# A nanobody against a Streptomyces carrier domain-containing protein

Our target is a carrier domain-containing protein from Streptomyces: MTDHHTAPPEPTAPGRVRAVVTEEWSGALGLPRSPQLRGDEDFFEIGGNSMQAIVMLDRIGARLAVEPSVEALYLDGTLDALVEHCEDVVREEHRAGHVTGGRDTGPR

Our starting nanobody, numbered sequentially along its chain, is: QLQLVESGGGLVQAGGSMRLSCAASGSIGLRNMGWHRQAPGKQRELVAAILGEVGAADDSVKGRFTISRDNTKNTVYLQMNSLKVEDTAVYYCARFDGRGRDYHYWGQGTQVTVSS

Folding the sequences together gives this model.
């Protein structure tokens, strides 16, 4: 058998996006002591406002090197949805990164 | 580099209105902009922000201040209505960069003075 299993290359560590988003979410809402954040609570229903959301998304984007959509948060303001959105955006940025390396088209 | 120029400030009576403008040299610089103000003896505070096409104002000025963008003029505006003496401050526009500390390219600010 093989003993090298696997999954060495992670996609970016599972859970890192959630950790970043959760930290900024808590900071935006002033929730330093929540023992558990429920993933199904809506940012705006638990006291967040639109300006806090905009600042939070800008901070998340800087830490993850992507630009999350504000519209996505307004469509579904739950923590789980925001994490899923940010995971999608990060995945898409990795796929697009291959284009920056070169002259693409060389005339061939 | 991105450069920001605020304009539109001045003296206005309480109850009046005023529009501030922030012109930027490049459309990318307008995606994530904020208007801050700093009154004498107080810390600078964010009063309105826009990210992409979505703008919001702080609760203390909600309903009176509106941030907007005109992409054809590469300009972000702050419309201020029902002004109060407490709104007297220097107003700055700045670009976010996601770290809170790094609003590079602050403009010079424009003074708004509301007299009673």
């Amino acid at each position: 058998m093989t003993d090298h299993h696997t999954a060495p290359p992670e996609p970016t560590a599972p859970g890192r996006v959630r950790a970043v988003v959760t930290e900024e979410w808590s900071g935006a809402l002033g929730l330093p002591r929540s023992p558990q954040l429920r993933g199904d609570e809506d940012f705006f229903e638990i006291g967040g406002n639109s300006m806090q959301a905009i600042v939070m998304l800008d901070r998340i984007g800087a830490r993850l090197a992507v630009e999350p959509s504000v519209e996505a948060l307004y469509l579904d303001g739950t923590l789980d949805a925001l994490v899923e959105h940010c995971e999608d955006v990060v995945r898409e940025e990795h796929r697009a990164g291959h284009v920056t390396g070169g002259r693409d088209t060389g005339p061939r | 580099q991105l450069q920001l120029v605020e304009s539109g400030g001045g003296l206005v009576q309480a109850g009046g209105s005023m529009r501030l403008s922030c012109a930027a040299s490049g459309s990318i610089g307008l995606r994530n902009m904020g208007w801050h103000r700093q009154a004498p003896g107080k810390q600078r505070e964010l009063v309105a922000a826009i990210l992409g096409e979505v703008g919001a104002a702080d609760d203390s000025v909600k309903g009176r201040f509106t941030i907007s963008r005109d992409n054809t003029k590469n300009t972000v505006y702050l419309q201020m209505n029902s002004l109060k003496v407490e709104d007297t401050a220097v107003y700055y526009c700045a670009r976010f960069d996601g770290r809170g500390r790094d609003y590079h390219y602050w403009g010079q600010g424009t003074q708004v003075t509301v007299s009673s």

Every structure and binding outcome here is a computed prediction, not a measurement.

## The CDR loops around target D58

We begin with three binder mutations: N32K in CDR1, and D97V and G98W in CDR3. Their predicted effect on binding is strongly negative. Originally, N32 and the backbone of G98 hydrogen-bond to target D58, while D97 grazes the target. The variant cannot be placed reliably, so we cannot assign blame, and we keep the starting design.

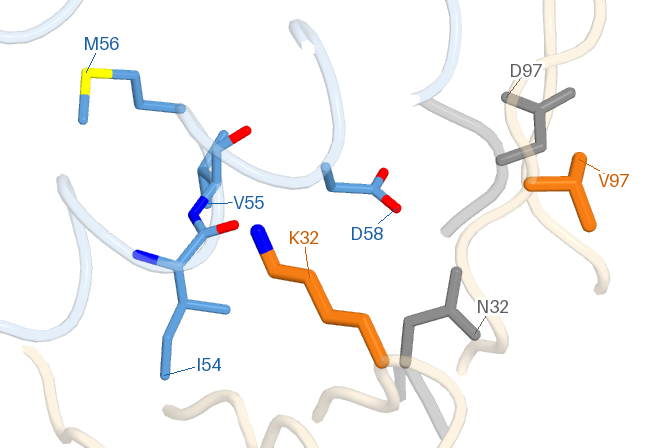
N32K and D97V are overlaid on the earlier pose, with old side chains gray, new ones orange, and target I54, V55, M56 and D58 blue. These views use one predicted model apiece and draw its polar contacts as dashes; the description keeps to bonds found in a majority of the models.

If L30N and N32L are engineered into CDR1, the target is predicted to find the nanobody a tighter partner. Position 32 trades its hydrogen bond for packing against target I54, V55 and D58. N30 brushes target E67, which loses its salt bridge to binder R31. Leucine plausibly suits those two hydrophobic neighbours, though this step doesn't separate the mutations. Both enter the running best.

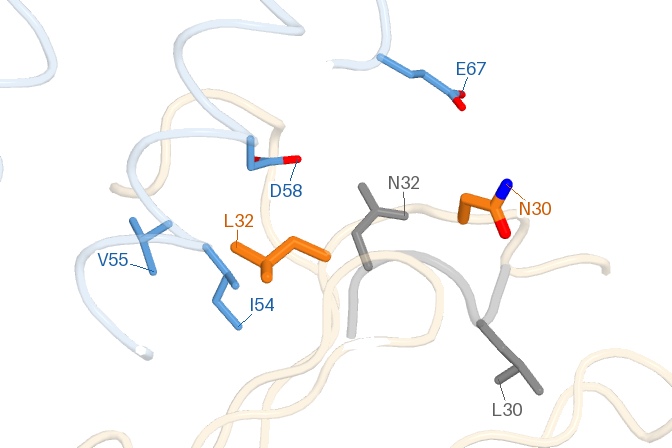
N32L and L30N appear with target I54, V55, D58 and E67.

N30D, with L51I in CDR2, is worth a look, because it sharply impairs predicted binding. L51 had rested against target I54, D58 and V70; now no dependable pose emerges. Isoleucine's earlier branching may fit poorly there, or D30 may repel target E67.

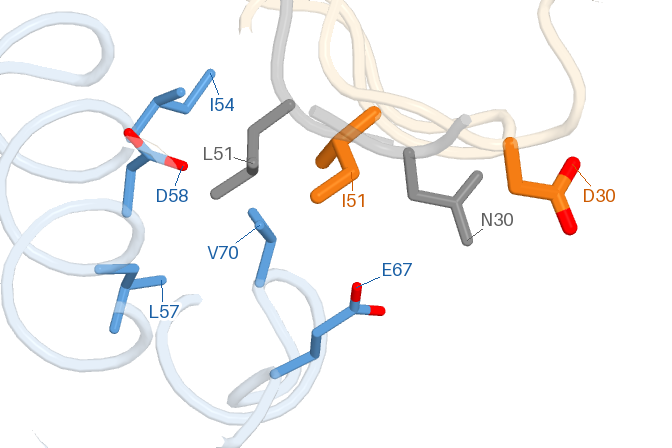
L51I and N30D appear with target I54, L57, D58, E67 and V70.

The computed effect of N30H, A49Y and L51F on binding is strongly negative. Binder A49 had sat against target M51, with L51 also in the interface. Aromatic rings could crowd both sites, but without a trustworthy pose that remains a guess.

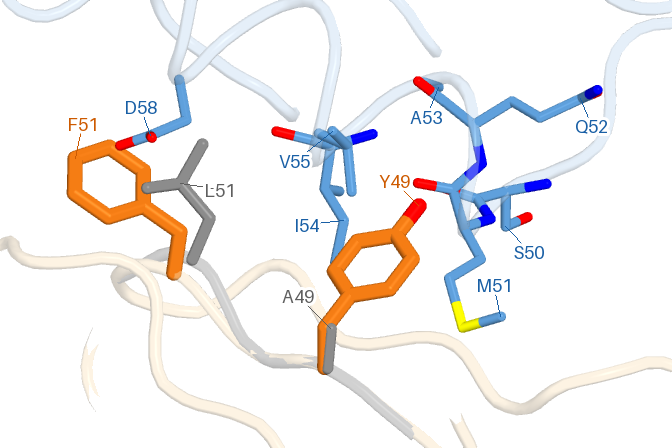
L51F and A49Y are overlaid on the earlier pose, near target S50, M51, I54 and D58.

Put F96K into CDR3, and we expect a looser partner. The phenylalanine only grazed target D58. Lysine makes a salt bridge with it, but also brings a positive charge close to target R59. That repulsion may outweigh the new pairing, so we keep F96.

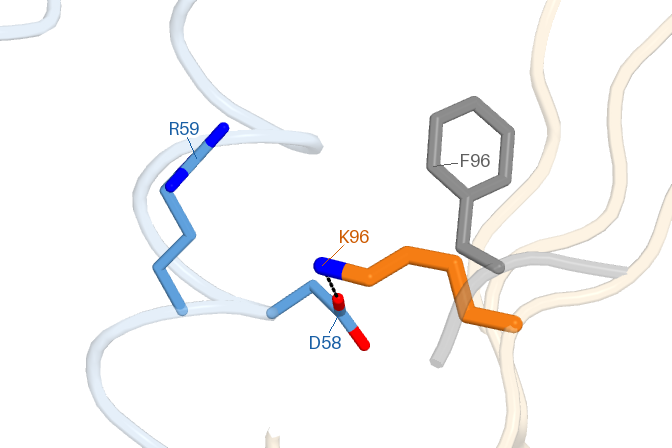
F96K appears with target D58 and R59, the old binder overlaid on the new pose.

L32N, with Y103G in CDR3, deserves attention because it greatly weakens modelled binding. We remove the leucine lying against target I54, V55 and D58, along with a tyrosine that had no lasting target contact. No reliable pose remains. Lost packing is a likely cause, although glycine could also loosen CDR3.

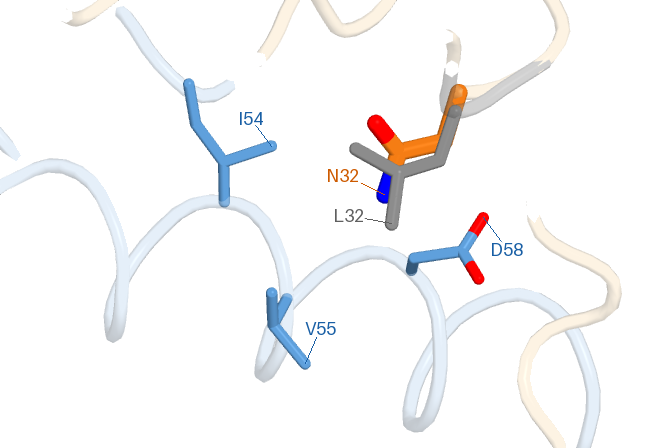
L32N appears with target I54, V55 and D58.

For A49K, G98R and R99I, the predicted effect is strongly negative. Long, charged side chains replace a small alanine against target M51 and a glycine skirting target D58 and A62; R99 had no regular partner. Crowding or buried charge could be responsible, but the variant's placement is too uncertain to tell.

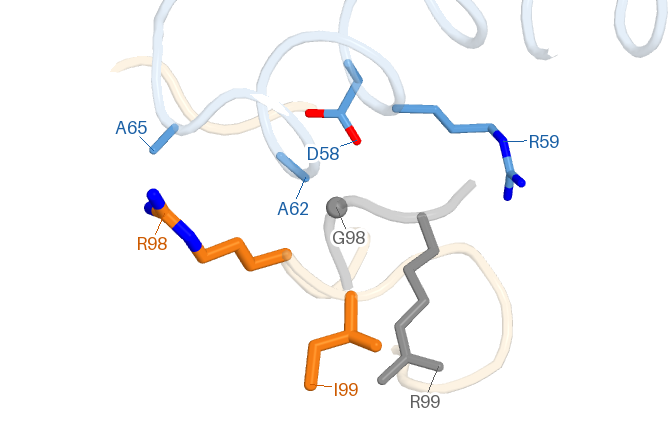
G98R and R99I are overlaid on the earlier pose, near target D58, R59, A62 and A65.

With L32N and D97N built in, the target is predicted to find a far looser partner. Binder D97 had no consistent contact to lose, and again the complex is poorly defined. Two such steps now share L32N, which points toward the leucine's hydrophobic packing.

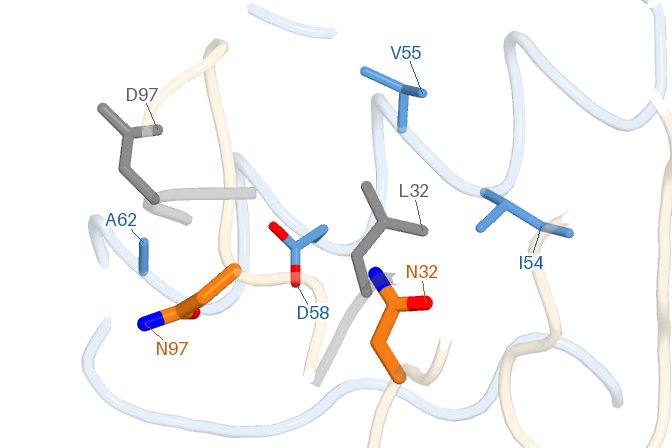
L32N and D97N appear with target I54, V55, D58 and A62.

L32H alone is worth examining, because it severely impairs predicted binding. This isolates position 32: one substitution is enough to leave no credible pose. A polar ring presumably cannot match leucine's fit against target I54 and V55.

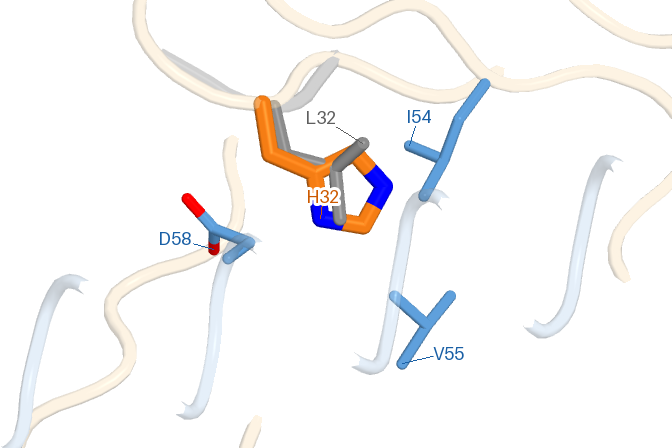
L32H appears with target I54, V55 and D58.

## The edge near target R59, A62 and E67

The modelled effect of N30L and G98L on binding is negative. Position 30 gives up its light contact with target E67, while L98 settles against target A62. That added packing brings no net gain, perhaps because the asparagine's polarity or the glycine's flexibility matters more.

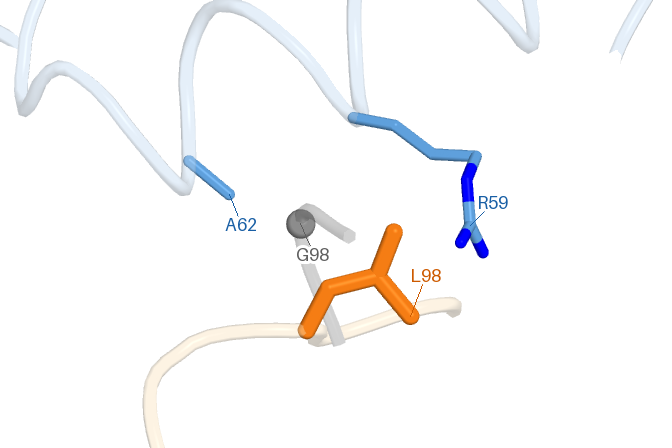
G98L appears with target R59 and A62, the old binder overlaid on the new pose.

If we introduce R31K in CDR1 and G100R in CDR3, the prediction is a looser partner. Neither residue at 31 holds a target contact here. G100 had skimmed target D58 and R59, whereas arginine finds no stable partner. Its bulk or charge may be unwelcome near target R59, though R31K could contribute.

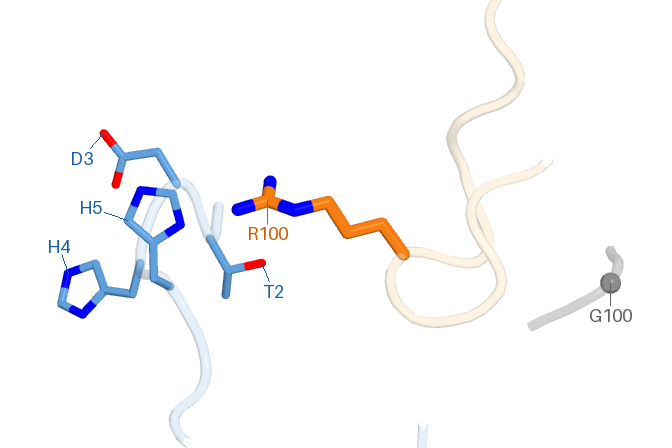
G100R appears with target T2, D3, H4 and H5, the old binder overlaid on the new pose.

## CDR2 and CDR3 along the target helix

A57Y in CDR2 is worth a look, because it improves predicted binding. Alanine grazed target M51, and tyrosine lightly meets both target S50 and M51. Meanwhile, binder A56 gains packing against target I54, and the binder's own D58 loses its packing against target M51. The benefit may come from this resettling of the loop. Y57 joins the running best.

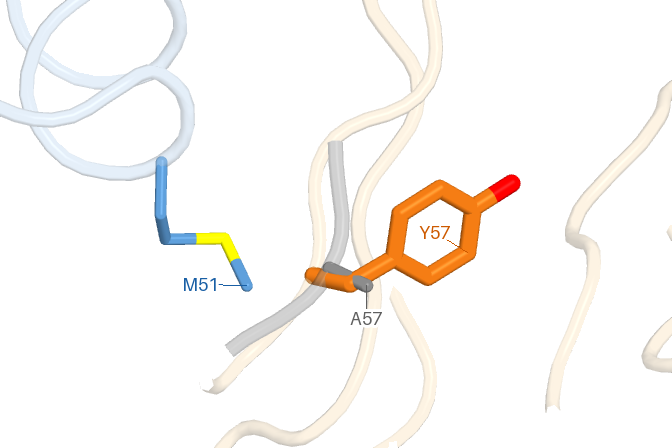
A57Y appears with target M51.

The predicted effect of H104A in CDR3 is essentially neutral. Neither histidine nor alanine keeps in contact with the target, which fits a position outside the interface. We retain H104.

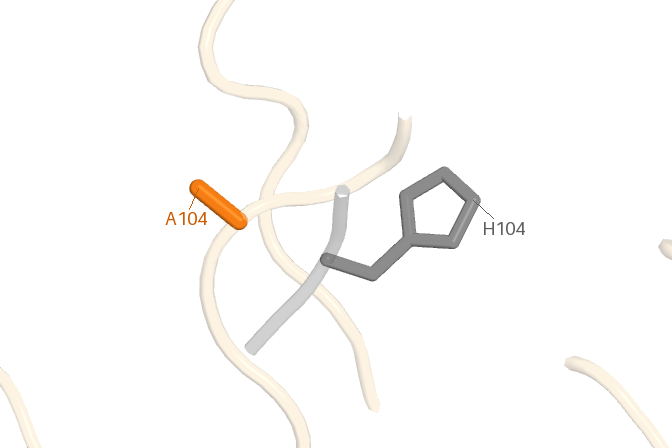
H104A appears with no target residue close enough to draw.

Engineer in F96A, and the target is expected to find a roughly unchanged partner. Alanine grazes target D58 as phenylalanine did, and binder L32 gains a backbone hydrogen bond to that residue. The ring seems dispensable, suggesting that lysine's earlier problem lay in what it added. The running best keeps F96.

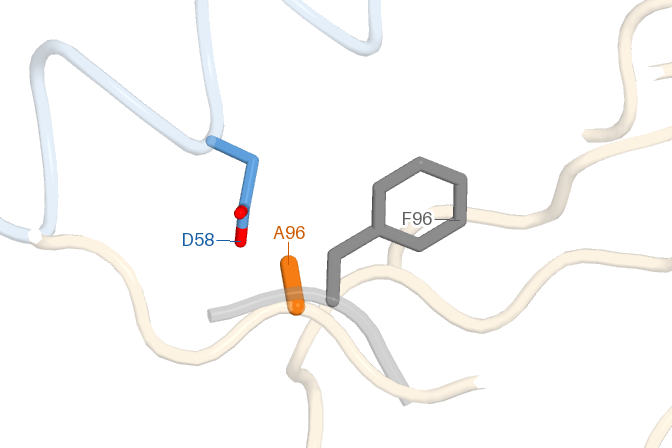
F96A appears with target D58.

I50N in CDR2, with R99Y in CDR3, merits a look because it weakens computed binding. Position 50 still only brushes target I54, while 99 exchanges faint contacts with target R59 and R63 for one with A62. Binder N30 gains packing and a hydrogen bond with target E67, and L32 a backbone hydrogen bond to target D58. These contacts don't explain the decline.

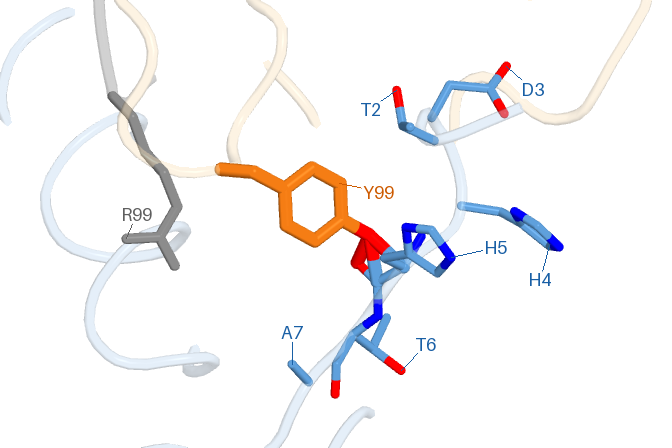
R99Y appears with target T2 through A7, the old binder overlaid on the new pose.

The effect of A56L in CDR2 on predicted binding is negative. Alanine nestled against target S50, M51 and I54. Leucine keeps only S50 and I54, and binder V54 loses its packing with target Y74. The larger side chain may displace CDR2, at a cost that new hydrogen bonds from N30 and L32 to target E67 and D58 don't repay.

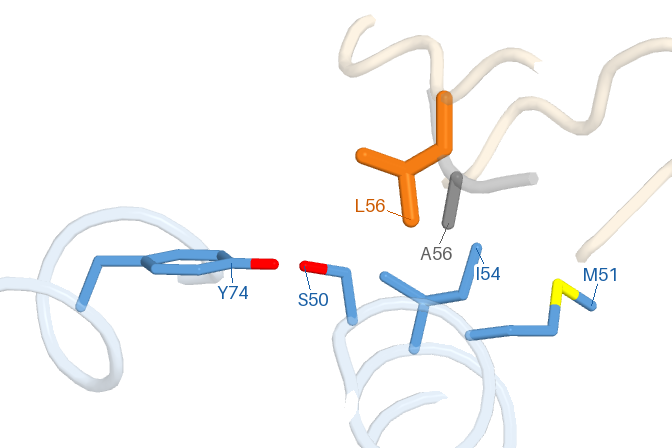
A56L appears with target S50, M51, I54 and Y74.

## The loops facing target D58 and R59

If F96A, R101G and Y103F go into CDR3 together, the prediction is a tighter partner. A96 still grazes target D58, and position 103 remains unengaged. Unlike the arginine, G101 lightly meets target D58, R59 and A62. Target R59 gains a backbone hydrogen bond from binder G100 and a salt bridge with D102, while L32 adds its backbone bond to target D58.

Glycine may let the loop bend closer, but we know only that F96A alone was neutral. All three mutations enter the running best.

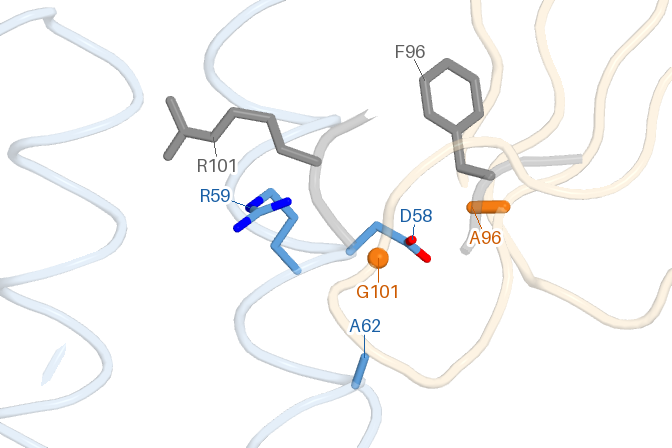
R101G and F96A appear with target D58, R59 and A62, the old binder overlaid on the new pose.

The combination of L32P, Y57A and A96W is instructive, because it greatly impairs predicted binding. No convincing pose survives. Proline removes the leucine side chain and constrains a backbone that bonded to target D58. We also undo the earlier tyrosine substitution near target M51 and add bulk at 96, so any of the three could contribute.

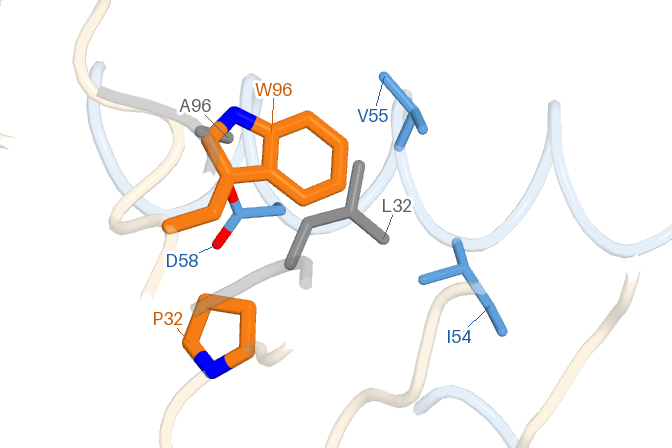
L32P and A96W appear with target I54, V55 and D58.

The computed effect of L32F is strongly negative. Phenylalanine still lies against target I54, V55 and D58, but the backbone hydrogen bond disappears. So do the salt bridges from binder R31 to target D58 and from binder D102 to target R59. Hydrophobicity alone seems insufficient: the ring may push the surrounding polar partners out of alignment.

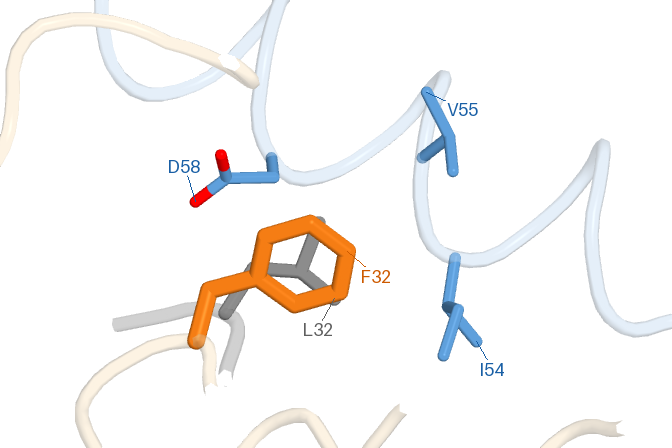
L32F appears with target I54, V55 and D58.

## The whole interface

Our overall best carries L30N, N32L, A57Y, F96A, R101G and Y103F. It is predicted to bind far better than the start, with a confidently modelled interface.

Its sequence is: QLQLVESGGGLVQAGGSMRLSCAASGSIGNRLMGWHRQAPGKQRELVAAILGEVGAYDDSVKGRFTISRDNTKNTVYLQMNSLKVEDTAVYYCARADGRGGDFHYWGQGTQVTVSS

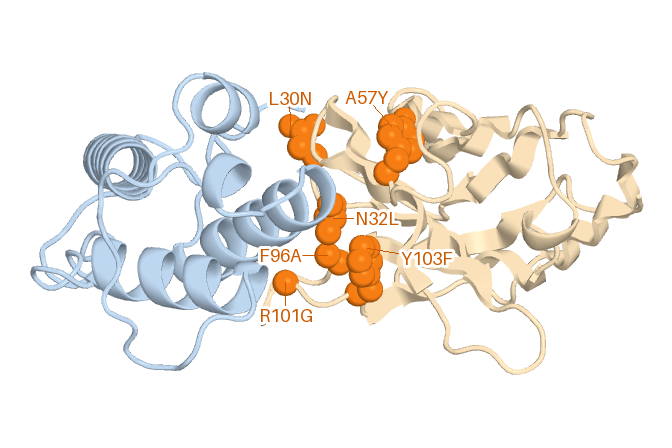
The final complex shows the target in pale blue and the binder in pale orange, with side chains changed from the start as orange spheres.

So what does this target want? The predictions favor closely fitting hydrophobic side chains, most clearly leucine at binder position 32, against target I54, V55 and D58. Binder L51 covers target I54, L57, D58 and V70, and a small alanine at 56 fits target S50, M51 and I54, with tyrosine preferred to alanine next door at binder 57. Framework L46 meets target M51, and binder V54 meets target V70 and Y74, though neither was varied.

Around that patch, the predictions favor complementary charges: binder R31 with target D58, and binder D102 with target R59. Glycines at 100 and 101 may help the CDR3 backbone reach that same arginine.

They argue against polar or aromatic replacements at binder 32, extra bulk at 56, and a lysine at 96 that reaches target D58 only by approaching R59. Large residues at 49 and 98 and replacements for L51 also look unfavorable, though we have seen those only alongside other mutations.